The target is a bacterial HTH cro/C1-type domain-containing protein.

Target sequence: MSAKNPKCIEFGMTVRVIREGLGFSQEAFADRAQVHRTYIGGIERGERNPTLTMIHRLAGALGVPPGRLFEPDDGFGVEKVR

Starting nanobody, numbered sequentially along the chain: DVQLVESGGGLVQAGGSLRLSCAASGFTFSDYYMYWGRQAPGKGREWVSGIIPDGSLRAYASSVKGRFTISRDNAKNTLYLQMNNLKPEDTALYYCVKPKSKDYSGGFFDDKYYYWGQGTQVTVSS

Structure prediction before any mutation:
């Protein structure tokens, strides 16, 4: 397995915590985003680098604006430990 | 058998600090996302903080960001929550939470997908 991109890891954690906080299973989220659950799993683990249009679909499926997926200090903020 | 044992709760004055610990056993701790949840009197459960398996990324609810710090020690199978500048609204039963699968997770409040510990009480007086 290739080294994961740190930006994909950060994005994936943000998606995961928002989905979890809203009470969605990965299957329910995948259905709303019209993708397979394994794709959602890969996103959340930082294994996939989604396109701009996919980012908008993920945000729509979560009921948030796309920018919310990049806001570390608003709500379910994600921060690096170092 | 999965075991999650929280400790470190207590009564503290507003502005004070507490450090919660969760001793985990019965699974490979370092493979899993870990979380803290809480439940205040008369309210539903609330997602508080989460941390990825290797500890390099942490996430916080907006109500606690800047005041609480989640951490983990994978060598000791222990999850921590350092709580500073405590407020009366932080009064709650605090739970250590583990997803049942390292690869798949459901909604955070669904016991079908998550193990929740017994909780440790934190009471913040004004």
């Amino acid at each position: 397995m290739s080294a994961k991109n740190p930006k994909c890891i950060e994005f994936g954690m943000t998606v995961r915590v928002i989905r979890e906080g809203l009470g969605f299973s990965q299957e329910a989220f995948a259905d709303r985003a019209q993708v397979h659950r394994t794709y959602i799993g890969g996103i959340e683990r930082g294994e996939r680098n989604p396109t701009l249009t996919m980012i908008h679909r993920l945000a729509g499926a979560l009921g948030v604006p796309p920018g919310r997926l990049f806001e570390p200090d608003d709500g379910f903020g994600v921060e690096k430990v170092r | 058998d999965v075991q999650l044992v929280e400790s470190g709760g207590g009564l503290v004055q507003a502005g004070g600090s507490l450090r919660l610990s969760c001793a985990a056993s019965g699974f490979t701790f370092s493979d899993y996302y870990m979380y803290w949840g809480r439940q205040a009197p008369g309210k539903g459960r609330e997602w508080v903080s989460g941390i990825i398996p290797d500890g390099s990324l942490r996430a916080y609810a907006s109500s606690v960001k800047g005041r609480f710090t989640i951490s983990r020690d994978n060598a000791k199978n222990t999850l921590y929550l350092q709580m500073n500048n405590l407020k009366p609204e932080d009064t709650a039963l605090y739970y250590c939470v583990k997803p049942k699968s390292k690869d798949y997770s459901g909604g955070f409040f669904d016991d079908k997908y998550y193990y929740w510990g017994q909780g440790t009480q934190v009471t913040v007086s004004s």

All structures and effects on binding described here are computed predictions, not measurements.

## Mutant 1: positions 57 and 107

The binder takes two substitutions, L to V at position 57 in CDR2 and G to L at position 107 in CDR3. The starting design has no reliable placement on the target, so its contacts are unknown. The pair is predicted to be deleterious, and the starting design remains the incumbent, the best so far. The mutant cannot be placed either, leaving no contacts to explain the result.

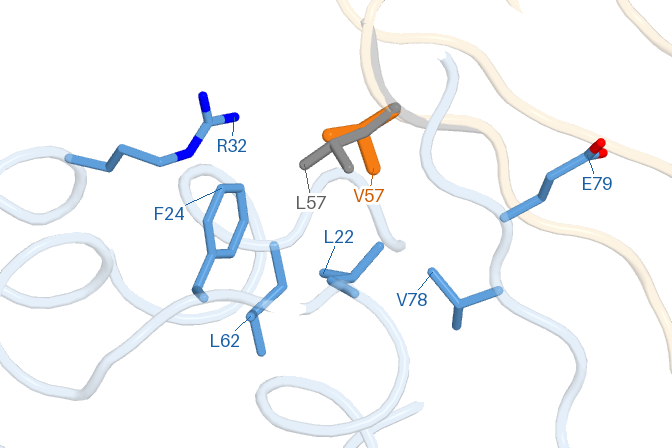
L to V at position 57 near target L22, F24 and V78, with the old binder laid onto the new pose, the old side chain gray, the new one orange and target residues blue. Dashes in these pictures mark polar contacts in a single prediction; a bond that most other predictions lack is treated as absent in the text.

## Mutant 2: positions 56 and 108

S to I at position 56 in CDR2 comes with F to K at position 108 in CDR3, again with the original contacts unknown. Predicted affinity decreases. One loop gains a hydrophobic group and the other a positive charge, but without a dependable pose neither can be tied to the loss.

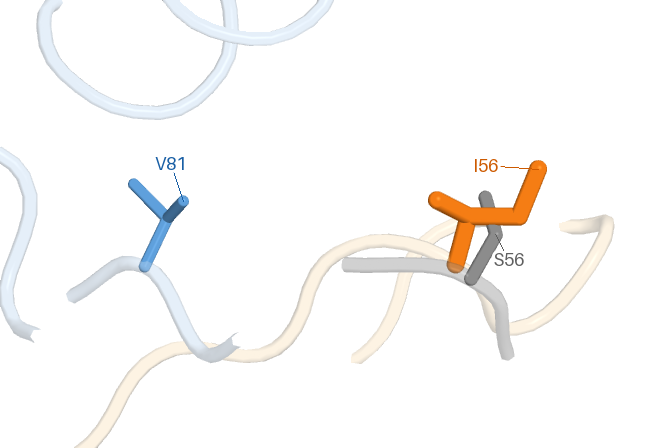
S to I at position 56, with target V81.

## Mutant 3: positions 56 and 106

This mutant enlarges two small residues of unknown role, with S to F at position 56 and G to L at position 106 in CDR3. It is disfavored by the calculation. Its placement is also uncertain, so no structural reason can be given.

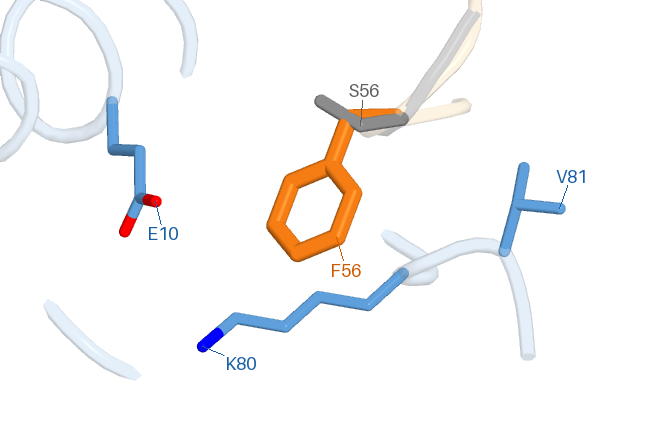
S to F at position 56 near target E10, K80 and V81, with the old binder laid onto the new pose.

## Mutant 4: positions 33 and 50

Y to V at position 33 in CDR1 is paired with G to P at position 50 in CDR2, neither with known partners. The mutant is expected to be a weaker binder than the starting design. It loses an aromatic ring and restricts the backbone, but its pose is too uncertain to show whether either matters.

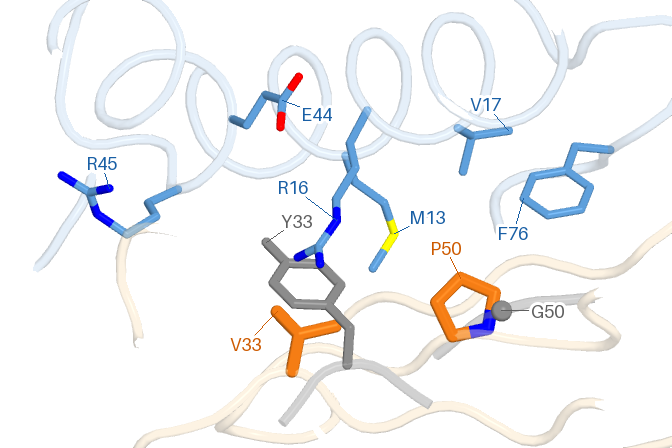
Y to V at position 33 and G to P at position 50, with target M13, R16 and V17.

## Mutant 5: position 57

The only substitution is L to F at position 57, where the leucine has no assignable contacts. Predicted affinity increases, and this mutant becomes the incumbent. A credible pose now emerges, with F57 resting against target E10, M13 and P72. The broad ring probably covers this surface better than leucine, which also fits the poor showing of the smaller valine in mutant 1.

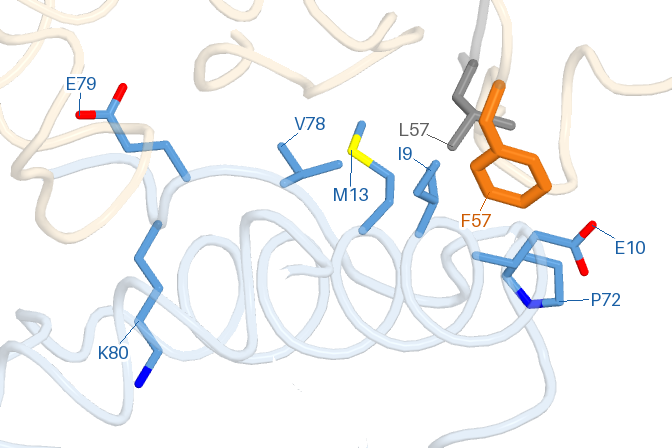
L to F at position 57, with target E10, M13 and P72.

## Mutant 6: positions 33 and 109

Y to R at position 33 accompanies F to A at position 109 in CDR3. In the incumbent, Y33 lies against target M13 and R16 and hydrogen-bonds to the backbone of target E44, while F109 contacts target V78 and E79.

The pair is expected to reduce affinity sharply, and the pose becomes unreliable. An arginine beside target R16 may suffer charge repulsion, though its effect cannot be separated from that of the alanine.

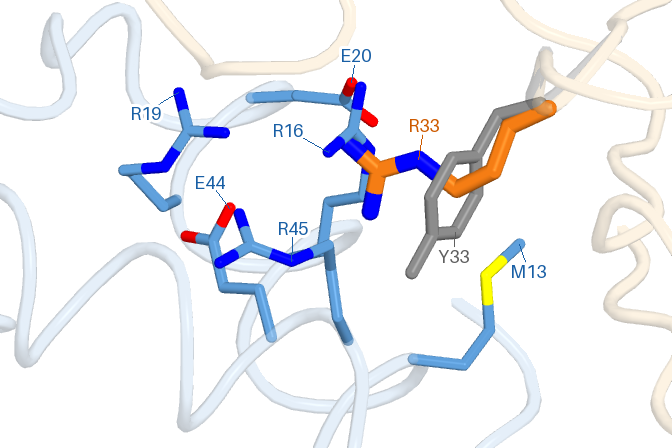
Y to R at position 33 near target M13, R16 and E44, with the mutant laid onto the incumbent's pose.

## Mutant 7: positions 106 and 107

Adjacent glycines change, G to K at position 106 and G to I at position 107. The G106 backbone hydrogen-bonds to target R19, and G107 brushes target R19, E20 and the loop from G23 to S25.

The calculation strongly disfavors this mutant and finds no convincing placement for it. Glycine permits tight turns and close approach, so bulky side chains plausibly distort this part of CDR3 or hold it off the target.

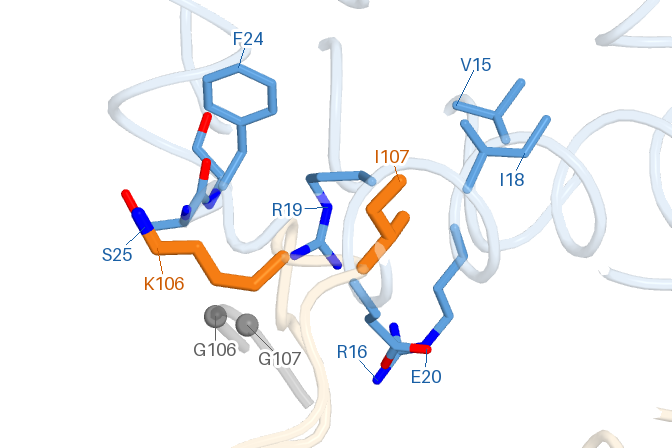
G to K at position 106 and G to I at position 107 near target R19, E20 and F24, with the mutant laid onto the incumbent's pose.

## Mutant 8: positions 105 and 106

Here CDR3 receives S to A at position 105 and G to Q at position 106. Both S105 and the G106 backbone hydrogen-bond to target R19, and S105 also pairs its backbone with that of target Q26.

Predicted affinity decreases greatly, and no trustworthy pose remains. Losing the serine hydroxyl, the flexibility of glycine or both could be responsible.

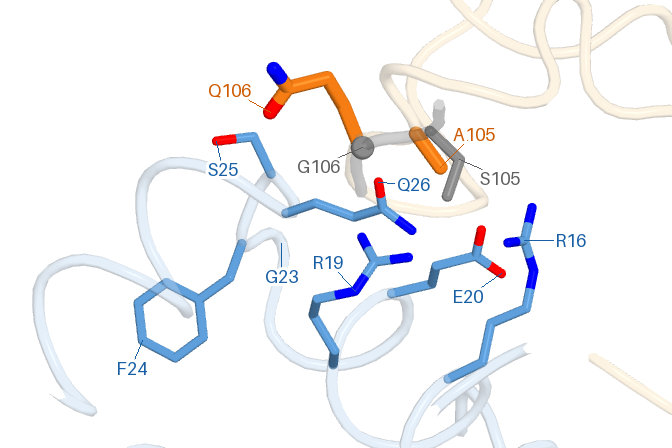
S to A at position 105 and G to Q at position 106, with target R19, E20 and Q26.

## Mutant 9: positions 50 and 109

G to I at position 50 is combined with F to Q at position 109. G50 only grazes target M13, whereas F109 sits against target V78 and E79. The combination is predicted to be beneficial, and both substitutions join F57 in the new incumbent.

I50 packs against target M13 and V17, while Q109 has no persistent partner. The pose shifts: binder S56 forms a backbone hydrogen bond with target V81, and F57 reaches target P6 and I9. Meanwhile Y33 leaves target M13, and the binder's R45 loses its backbone hydrogen bonds to target E79. Isoleucine may fill a hydrophobic gap left by glycine, although neither substitution is tested alone.

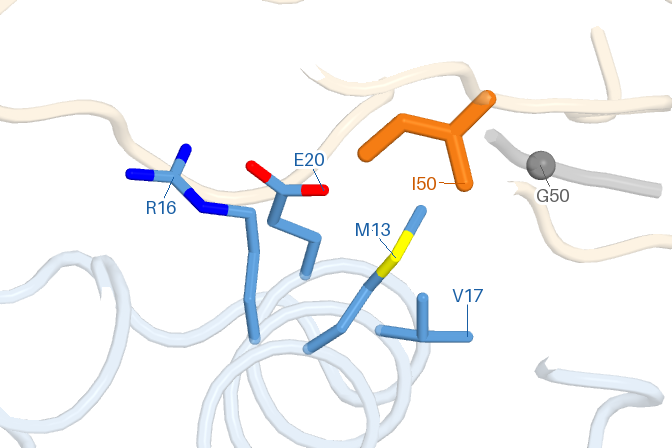
G to I at position 50, with target M13 and V17.

## Mutant 10: positions 59 and 105

The substitutions are A to T at position 59 in CDR2 and S to Y at position 105. A59 touches target V78. S105 now hydrogen-bonds to target R16, R19 and E20, and its backbone still pairs with target Q26.

This mutant is expected to be a much weaker binder, and it cannot be placed reliably. Tyrosine may be too large for the serine's polar niche, and branched threonine may crowd target V78.

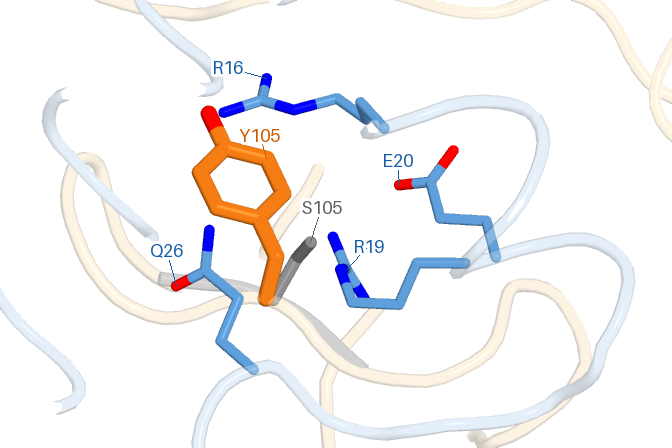
S to Y at position 105, with target R16, R19, E20 and Q26.

## Mutant 11: position 33

Y to V at position 33 now appears alone. The incumbent's tyrosine lies against target R16 and hydrogen-bonds to the backbone of target E44. The substitution is predicted to be strongly deleterious.

V33 still touches target R16 but cannot make that hydrogen bond. Farther away, S56 loses its bond to target V81 and F57 leaves target P6 and I9, although binder K65 gains contact with target D73. A large ring at position 33 appears to help seat the binder, including CDR2.

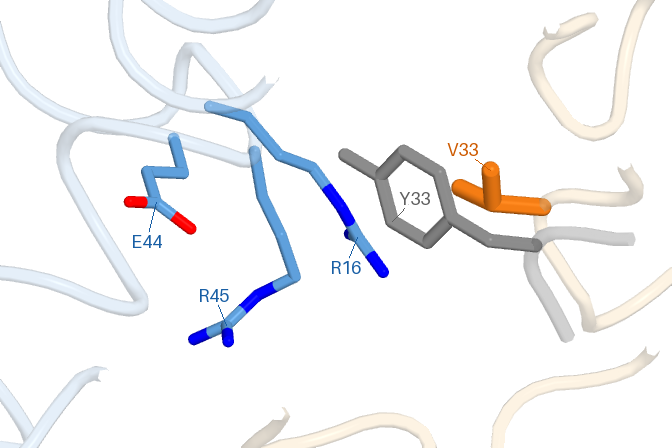
Y to V at position 33, with target R16, E44 and R45.

## Mutant 12: positions 59 and 108

A to S at position 59 comes with F to L at position 108. A59 contacts target V78, and F108 shares a backbone hydrogen bond with target E20. Predicted affinity falls steeply.

L108 keeps the backbone bond, while S59 trades its packing for a hydrogen bond to the backbone of target P72. Binder W47, S56 and F57 lose their contacts with target V17, V81 and E79, respectively. The new bond may come at the expense of the surrounding fit, though losing the ring at 108 could also contribute.

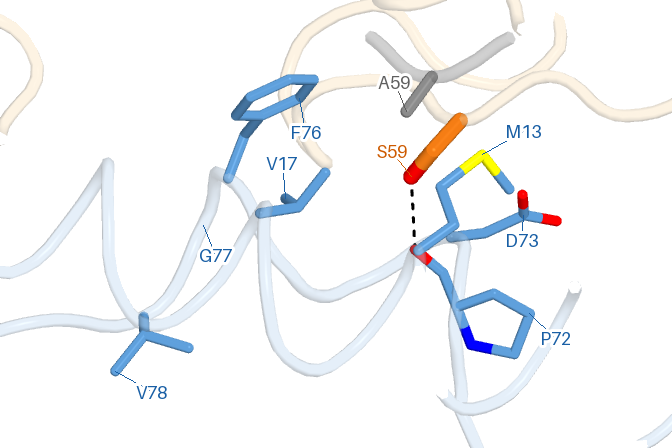
A to S at position 59, with target P72 and V78.

## Mutant 13: positions 55 and 102

This mutant carries G to R at position 55 in CDR2 and K to Y at position 102 in CDR3. The old residues make only glancing contact, G55 with target V81 and K102 with target R45. Together the substitutions are expected to reduce affinity greatly.

R55 finds no steady partner, and the Y102 backbone hydrogen-bonds to target R16. In a shifted pose, Y33 gains target M13 but loses its bond to target E44, F57 trades target P6 for P72, and S56 separates from target V81. Glycine at 55 may support the shape of the CDR2 turn, but either substitution could drive the shift.

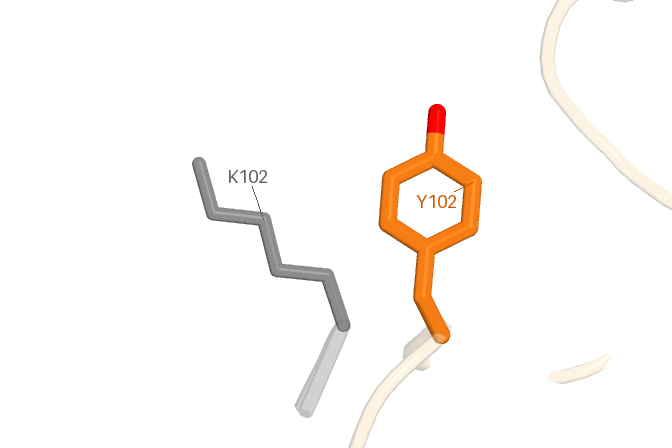
K to Y at position 102, with no target residue close enough to be drawn.

## Mutant 14: position 105

S to T at position 105 adds a methyl group to the residue that hydrogen-bonds with target R16, R19, E20 and Q26. The substitution is predicted to be neutral, and the incumbent keeps its serine.

T105 retains these bonds except the one to target R16. Set beside the alanine and tyrosine mutants, each of which carries another substitution, this suggests that the site suits a small side chain with a hydroxyl.

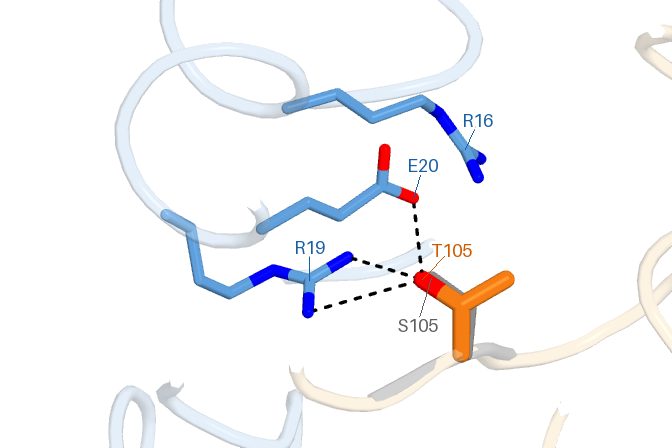
S to T at position 105, with target R16, R19 and E20.

## Mutant 15: positions 55 and 108

G to W at position 55 is paired with F to H at position 108. G55 skims target V81, and the F108 backbone bonds to that of target E20. The mutant is heavily disfavored by the calculation.

Its pose is too uncertain for contacts to explain the loss. As in mutants 12 and 13, a preference for phenylalanine at 108 or glycine at 55 is plausible, but neither is isolated.

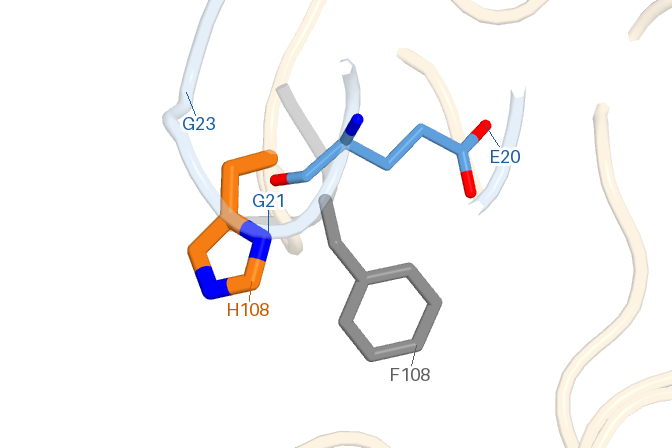
F to H at position 108, with target E20, G21 and G23.

## Mutant 16: positions 33 and 104

Y to W at position 33 accompanies Y to N at position 104 in CDR3. Y33 contacts target R16 and the backbone of target E44, while Y104 lies against target Q26 and R37. The pair is expected to enhance affinity, and this mutant becomes the incumbent.

W33 gives up the bond to target E44 but spans target M13 and R16, and N104 keeps contact with target Q26 only. Neighboring binder D103 gains backbone hydrogen bonds to target R16 and Q26, and replaces its backbone bond to target R45 with a salt bridge. The larger ring may improve packing, consistent with the losses seen with valine and arginine, while the smaller residue at 104 may let D103 settle. The credit cannot be divided between them.

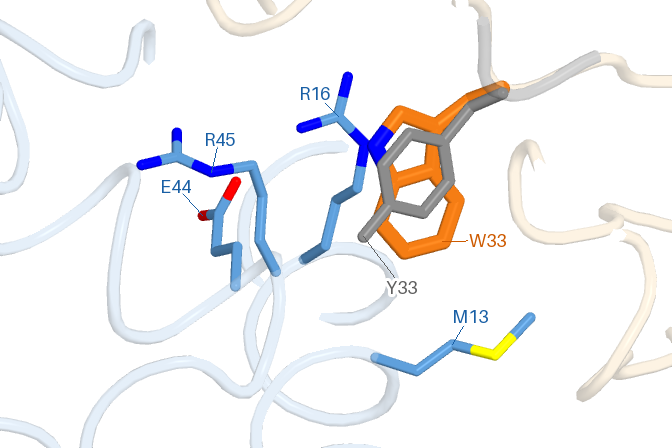
Y to W at position 33, with target M13, R16 and E44.

## Mutant 17: positions 58 and 59

CDR2 receives R to K at position 58 and A to Y at position 59. R58 packs against target E79 and V81, and holds E79 through both a salt bridge and a backbone hydrogen bond. A59 touches target V78. Predicted affinity decreases sharply.

K58 merely grazes target M13, while Y59 contacts target M13, V17, P72 and G75 and hydrogen-bonds to the P72 backbone. Binder I52 gains target M13, but S56 loses target V81 and F57 loses target P6 and E79. The tyrosine may wedge CDR2 away from the target's strand, or lysine may fail to replace arginine despite sharing its charge.

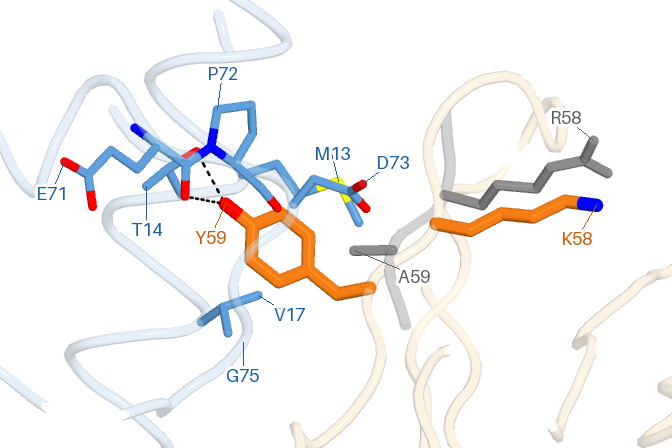
R to K at position 58 and A to Y at position 59, with target M13, V17, P72 and G75.

## What the predictions favor

The best design overall is mutant 16, expected to be a much stronger binder than the start. It carries Y to W at position 33, G to I at position 50, L to F at position 57, Y to N at position 104 and F to Q at position 109.

Final sequence: DVQLVESGGGLVQAGGSLRLSCAASGFTFSDYWMYWGRQAPGKGREWVSIIIPDGSFRAYASSVKGRFTISRDNAKNTLYLQMNNLKPEDTALYYCVKPKSKDNSGGFQDDKYYYWGQGTQVTVSS

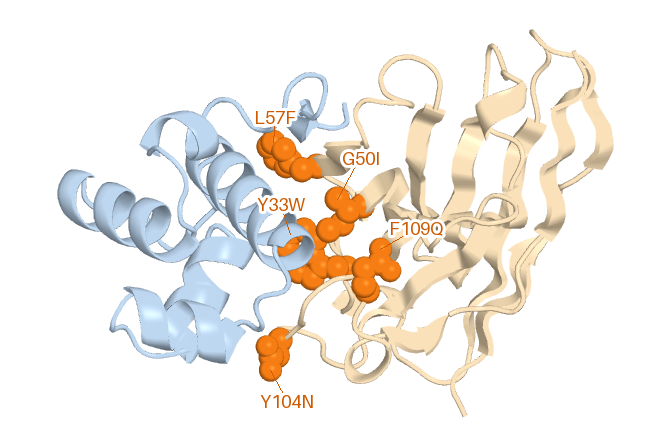
The final complex, with the target pale blue, the binder pale orange and side chains that differ from the start as orange spheres.

Against the target helix running through P6, M13 and R16, the predictions favor large aromatic side chains at binder positions 33 and 57, supported by framework W47 on target V17 and F76. Hydrophobic isoleucine at 50 may help, though it is not among the final design's main contacts. Along the target strand, they favor backbone pairing of binder S56 and R58 with target V81 and E79, an arginine at 58 for the salt bridge, and a small, nonpolar alanine at 59.

The charged target surface calls for polar partners. Binder Y35 and Y114 hydrogen-bond to target E20, acidic D103 pairs with target R37 and R45, and serine or threonine at 105 offers a hydroxyl to target R19 and E20.

The calculation most directly disfavors shrinking position 33 to valine. On the less certain evidence of paired substitutions, it also argues against a positive charge at 33, bulk at 105, larger or polar residues at 59, and replacing R58, F108 or the glycines at 55, 106 and 107.